# A nanobody against a ferredoxin-type protein

The surface covered by this nanobody was a patchwork of helices and loops, with acidic, basic and hydrophobic side chains close together. It belonged to a 4Fe-4S ferredoxin-type domain-containing protein from Thermococci. Every structure and binding outcome here was computed rather than measured.

Target sequence: MLKESLCIGCGICAKACPFNAISIFEEEVRKIVFEPAKCGECEYECNDACPTHAIDGKPDDATLLFEYAHCARCGKKLKHVLKEAEYLSKKLESMGEDSQIAYLCDECKRKKIFDVATKYEGYLG

Starting nanobody: QLQLVESGGGLVQAGGSMRLSCAASRNIIPFEMGWHRQAPGKQRELVAKIFFRKTEYADSVKGRFTISRDNTKNTVYLQMNSLKVEDTAVYYCAAEGPFFPEEYWGQGTQVTVSS

A model of the two together, with the target as the first chain:
């Protein structure tokens, strides 16, 4: 069963599946295709891999579409989708970490980390 | 905040076997786990990595080394068989997260293969 409302579009289930029953296509949007007809004898790796527990047993036959996130600093299209960024932002907040990095491209993340390190070194120095 | 601690290294004769262990401080299921090694004067190189059932090995160790994981113990293993002097190195456990370039490394364990 696939609880579509819980799916954040991360695609980890596709990486975990030993039978390639789940496929990811990076187009104008991210498309995730669940093909349970390709399932074989497995240990439900897709269930264990899902961070939101959207898959319970064998997934339903489905195609899900996800919009990409854009960098909050420079506007560049991110590698991860918006729901994925939202999930990670909440996780970072719960850990007491900087949740804004979930919405930054690699370059802007490096700039933010460098700015903090430089400021912190100067403060301690 | 993932801590990795390697164990099981030491001195072994060429042709012998050794098993390395990497204990993680928390759940390793979402991580790609791996072993890397660094011989004196050489760059660190990938030895093996594992994500669920999917494994990858360096050509130099294929057929001799086996990576495995026990998620109930948050532990990754490297079984090393038919050891060669060339396998002498510091072996590092590594974990790579799925969302960001999250990398965690252990402190390493020395493996010395004597002729």
């Amino acid at each position: 069963m696939l609880k579509e409302s819980l799916c954040i579009g991360c695609g980890i289930c596709a990486k975990a599946c030993p039978f390639n029953a789940i496929s990811i296509f990076e187009e104008e949007v991210r498309k995730i295709v669940f093909e349970p007809a390709k399932c074989g004898e497995c240990e439900y790796e897709c269930n264990d891999a899902c961070p939101t527990h959207a898959i319970d047993g064998k997934p339903d036959d489905a195609t899900l579409l996800f919009e990409y996130a854009h960098c909050a600093r420079c506007g560049k299209k991110l590698k991860h989708v918006l729901k994925e960024a939202e999930y990670l932002s909440k996780k970072l907040e719960s850990m007491g970490e900087d949740s804004q990095i979930a919405y930054l491209c690699d370059e802007c993340k490096r700039k933010k980390i460098f700015d903090v390190a430089t400021k912190y070194e100067g403060y301690l120095g | 905040q993932l801590q990795l601690v390697e164990s099981g290294g030491g001195l072994v004769q060429a042709g012998g076997s050794m098993r390395l262990s990497c204990a993680a401080s928390r759940n390793i299921i979402p991580f790609e786990m791996g072993w890397h090694r660094q011989a004196p004067g050489k760059q660190r190189e990938l030895v093996a990595k594992i994500f669920f059932r999917k494994t990858e090995y360096a050509d130099s160790v294929k057929g001799r080394f086996t990576i495995s994981r026990d998620n109930t113990k948050n532990t990754v293993y490297l079984q090393m068989n038919s050891l060669k002097v060339e396998d002498t190195a510091v072996y590092y456990c590594a974990a790579e997260g799925p969302f960001f370039p999250e990398e965690y490394w252990g402190q390493g364990t020395q493996v010395t293969v004597s002729s």

Residues are numbered sequentially along each chain, not by an antibody scheme. All mutations were in the binder, and each variant was compared with the baseline, the best design up to that point.

## CDR2 and CDR3

With F51E, F52W, R53H and F100V, the complex was predicted to form far less readily than with the starting design. In CDR2, Phe51 had rested on target Lys15 and Ala16, Phe52 on target Ala16, Glu45, Asp48 and Ala49, and Arg53 had paired with target Glu45. No reliable binding pose remained, so the new contacts were unknown.

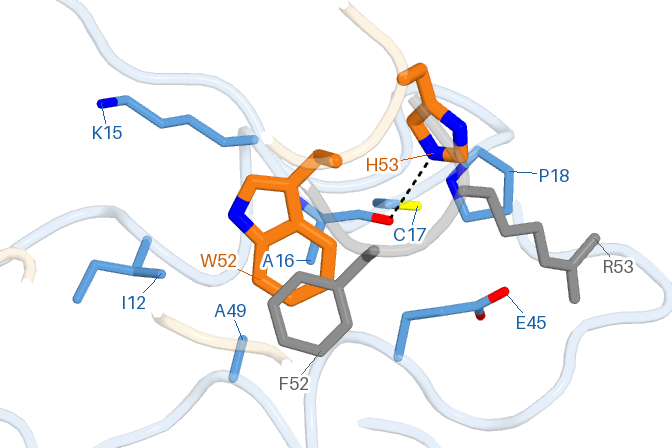
F52W and R53H near target Ala16, Glu45 and Ala49, with old side chains gray, new ones orange and target residues blue. Throughout, dashed lines are the polar contacts of just the one model drawn; the text counts only contacts that most of the models share.

The computed outcome of F51M, F52I, K54E and P98D was a large loss, without a dependable pose. Binder Lys54 had hydrogen-bonded to the backbone of target Lys15 and Cys17. Removing two rings and adding acids near backbone carbonyls may both have hurt.

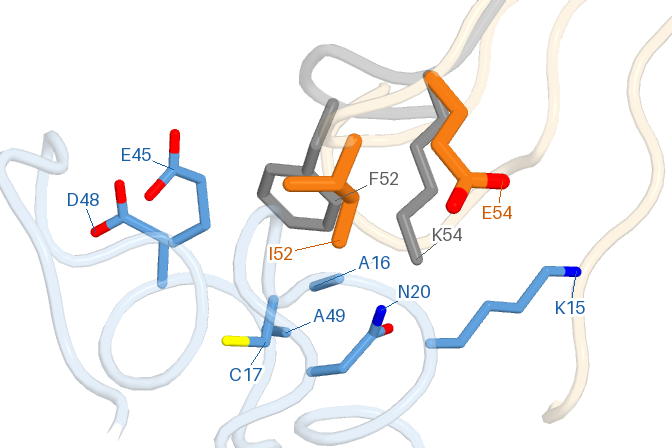
F52I and K54E, laid onto the earlier design's pose, near target Lys15, Cys17 and Glu45.

F51L with R53I was expected to weaken the complex greatly. The binder could not be placed with confidence, but isoleucine could not have replaced arginine's salt bridge to target Glu45.

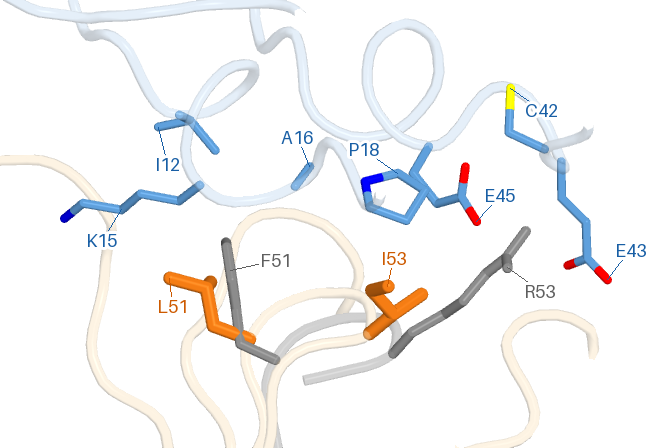
R53I and F51L near target Lys15, Ala16 and Glu45.

For R53V with F100W, predicted affinity decreased, and the pose was uncertain. Valine removed the same positive charge, while tryptophan enlarged a CDR3 ring that had lain against target Leu88, Ala102 and Lys109. Either could have been responsible, and the starting design remained the baseline.

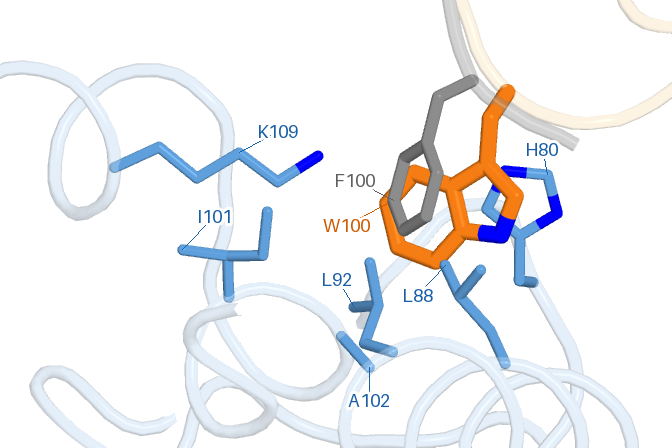
F100W near target Leu88, Ala102 and Lys109.

## Around target Lys15 and Asp48

The P30H and P98N mutant was predicted to bind more avidly, and it became the baseline. In CDR1, Pro30 had made no lasting contact, whereas His30 hydrogen-bonded to the backbone of target Asp48. In CDR3, Asn98 kept proline's packing on target Ile12 and added a hydrogen bond to target Lys15. Both mutations supplied polar groups that proline lacks, which plausibly explained the gain.

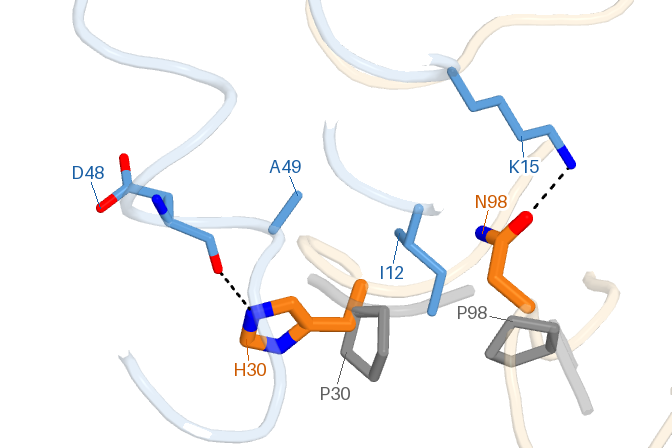
P98N and P30H near target Ile12, Lys15 and Asp48.

Introducing K54W and N98S brought a decline in modelled binding. Lys54 had touched target Ala16 and Pro18 and bonded to the Cys17 backbone, while Trp54 engaged target Lys15 instead. The shorter Ser98 lost asparagine's hydrogen bond and only grazed target Ile12. New CDR1 contacts apparently did not compensate.

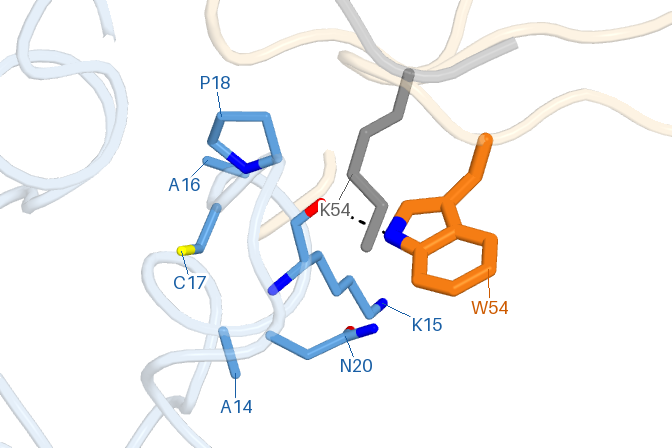
K54W near target Lys15, Cys17 and Pro18.

With F52M and K54Y, the complex was expected to form much less readily. No trustworthy pose emerged, though flexible methionine may have been a poor substitute for a flat ring spanning target Ala16 and Ala49.

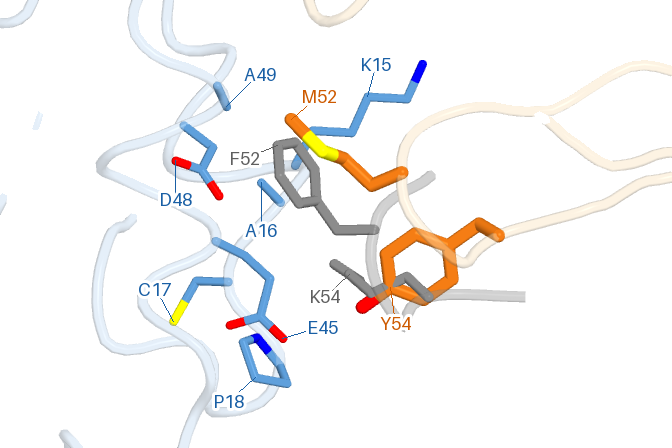
K54Y and F52M near target Ala16, Cys17 and Ala49.

The predicted outcome of E32D and F52L was a large loss. In CDR1, Asp32 preserved the salt bridge to target Lys15, but Leu52 no longer reached target Asp48 or Ala49. Binder Lys54 and Phe100 also lost some packing. The contacts pointed toward the missing ring, although the two mutations were not separated.

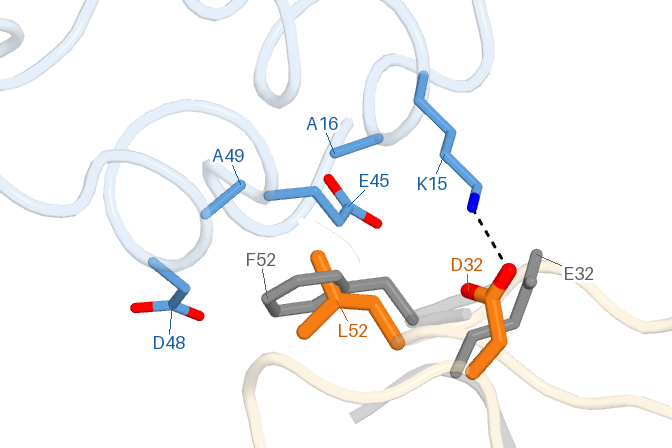
F52L and E32D near target Lys15, Asp48 and Ala49.

I29K with F99L was expected to strengthen the complex, and both were carried forward. In the baseline, Ile29 of CDR1 had no stable partner, while Lys29 formed a salt bridge with target Asp48, a likely source of benefit. In CDR3, Leu99 kept phenylalanine's contact with target Tyr87 but exchanged target Ile8, Cys10 and Ile12 for Pro51 and Glu84.

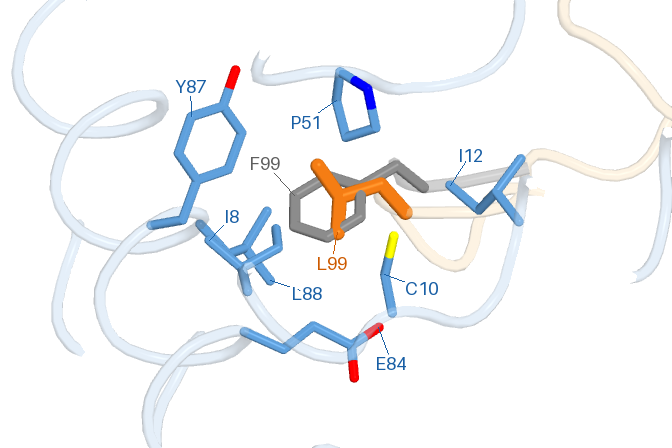
F99L near target Ile12, Pro51, Glu84 and Tyr87.

## The target surfaces around Cys17 and Tyr87

For F52Y, K54G, L99D and F100M, predicted affinity fell sharply, leaving no credible pose. Glycine removed a side chain from a position that had hydrogen-bonded to target Asn20 and the Ala14 and Cys17 backbone. Aspartate put a charge where leucine had lain against target Pro51, Tyr87 and acidic Glu84, probably an unfavorable setting.

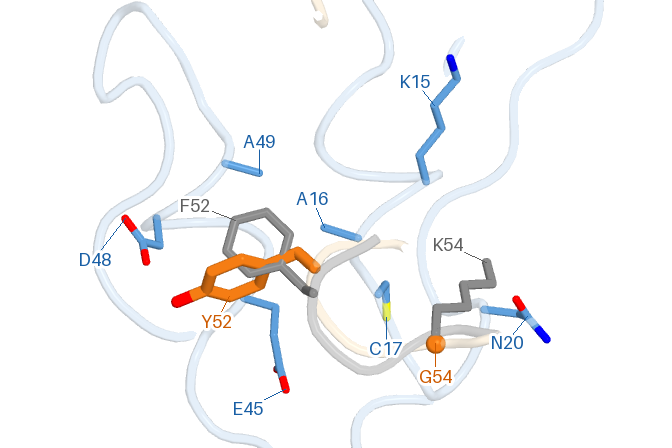
F52Y and K54G, laid onto the earlier design's pose, near target Cys17, Asn20 and Asp48.

The H30Y, F52Y, R53W and L99F mutant was predicted to bind far less avidly. Tyr52 added hydrogen bonds to target Asp48 and Ala49, and Phe99 packed broadly. However, Tyr30 lost histidine's hydrogen bond, and Trp53 gave up arginine's contacts with target Pro18, Glu41 and Glu45. These losses, including the salt bridge, seemed to outweigh the additions.

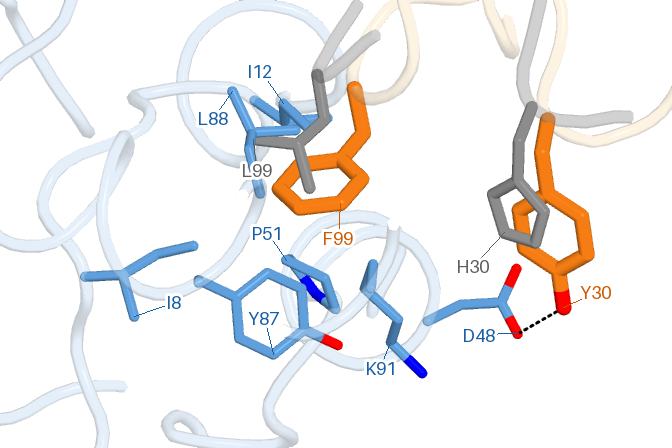
L99F and H30Y near target Ile12, Asp48 and Tyr87.

Introducing K54R, E96L, G97D and P101L improved modelled binding, and all four entered the baseline. Arg54 kept hydrogen bonds to target Cys17 and Asn20 while packing against Cys17 and Pro18. Pro101 had only brushed target Lys109, whereas Leu101 lay against target Lys79 and His80. Leu96 scarcely reached target Lys15, and Asp97 had no persistent partner. Elsewhere, binder Leu99 gained contacts with target His80 and Leu88, and binder Glu32 regained its salt bridge. Better packing by both loops was a reasonable explanation.

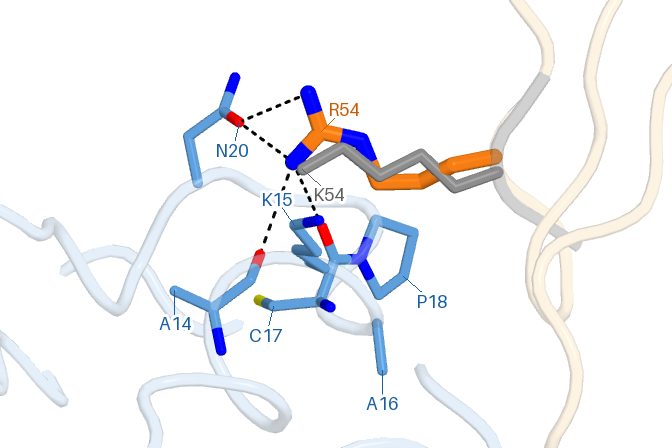
K54R near target Cys17, Pro18 and Asn20.

## Charged residues across the interface

With H30N and N98L, the complex was predicted to form about as readily, so the baseline stood. Asn30 lost histidine's hydrogen bonds to target Asp48, and binder Lys29 lost its salt bridge. Leu98 packed against target Lys15 instead of bonding to it, and binder Lys49 came near that like charge. New packing, including binder Phe51 on target Ala49, may have offset these costs.

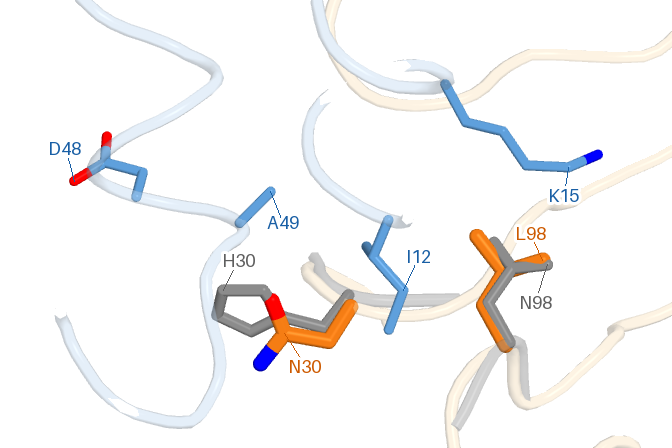
N98L and H30N near target Ile12, Lys15 and Asp48.

The computed outcome of F52K and L101D was a large loss. Yet Lys52 kept much of the old packing and formed a salt bridge with target Asp48, while Asp101 traded leucine's packing for one with target Lys79. Charged groups must shed water to enter an interface, and these pairs perhaps failed to repay that cost.

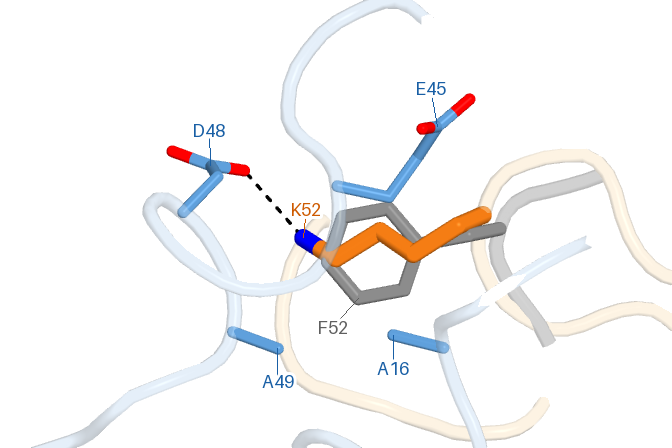
F52K near target Ala16, Glu45, Asp48 and Ala49.

Together, F51L, R53H, R54W and N98Y were expected to weaken the complex severely. They replaced the binder's polar links from Arg53, Arg54 and Asn98 to target Glu45, Asn20 and Lys15, respectively. Without a reliable pose, the cause could not be narrowed down.

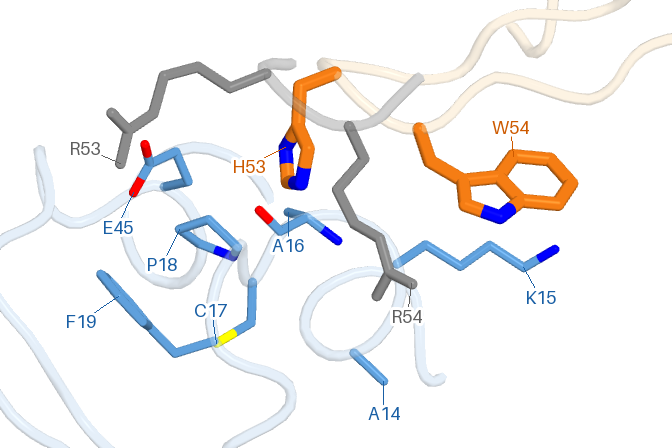
R53H and R54W near target Cys17, Pro18 and Glu45.

## Packing near target Leu88 and Ile12

For R54F, L99R, F100L and L101S, predicted affinity dropped steeply. Phe54 still packed but lost arginine's hydrogen bonds. Arg99 lost target His80, Tyr87 and Leu88, Leu100 lost target Leu88 and Leu92, and Ser101 hardly met target His80. The shrinking of CDR3's hydrophobic contact probably contributed.

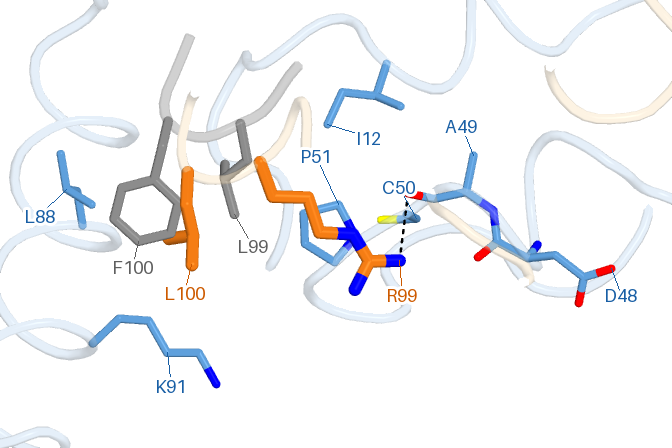
L99R and F100L near target Pro51, Leu88 and Lys91.

The F51L and L101F mutant was predicted to bind much less avidly than the baseline. Phe101 kept leucine's partners, but Leu51 touched only target Lys15, losing Ile12 and Ala16. Binder Arg54 and Leu99 also lost packing, suggesting that the Phe51 ring might have helped seat the wider interface.

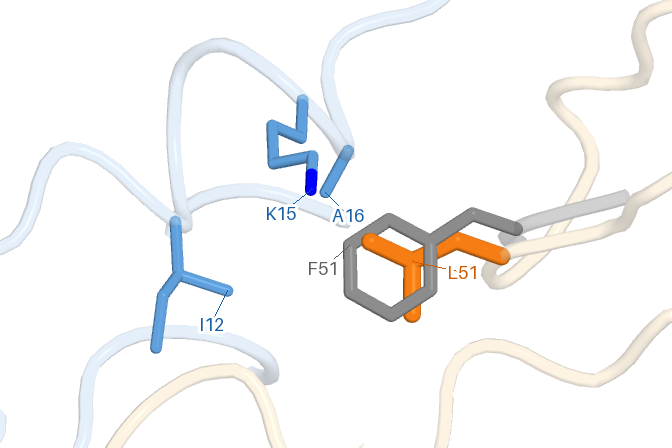
F51L near target Ile12, Lys15 and Ala16.

## The whole interface

The best design carried I29K, P30H, K54R, E96L, G97D, P98N, F99L and P101L. It was predicted to bind far better than the start, with a confidently modelled interface.

Final nanobody: QLQLVESGGGLVQAGGSMRLSCAASRNIKHFEMGWHRQAPGKQRELVAKIFFRRTEYADSVKGRFTISRDNTKNTVYLQMNSLKVEDTAVYYCAALDNLFLEEYWGQGTQVTVSS

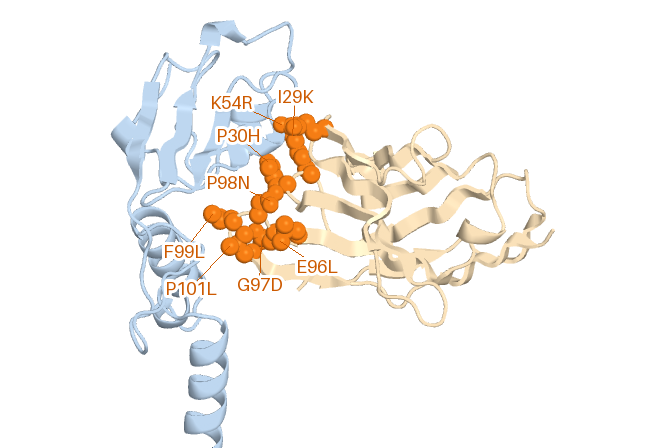
The whole final complex, with the target pale blue, the binder pale orange and side chains that differ from the start as orange spheres.

Because mutations always came in groups, the preferences at single positions remained inferences. In CDR2, the predictions favored phenylalanines at 51 and 52 over target Ala16 and its neighbors, arginine at 53 against target Glu45, and a long, basic hydrogen-bond donor at 54 near target Cys17. In CDR1, they favored Lys29 facing target Asp48 and Glu32 facing target Lys15. Binder His30 and Asn98 supplied hydrogen bonds, although asparagine and leucine together served about as well. In CDR3, they favored hydrophobic Leu99, Phe100 and Leu101 against the target's Tyr87 helix and His80 loop.

The predictions argued against replacing the CDR2 phenylalanines, removing the positive charges at 53 and 54, or putting charges at 99 and 101, even where a substitution offered a new salt bridge.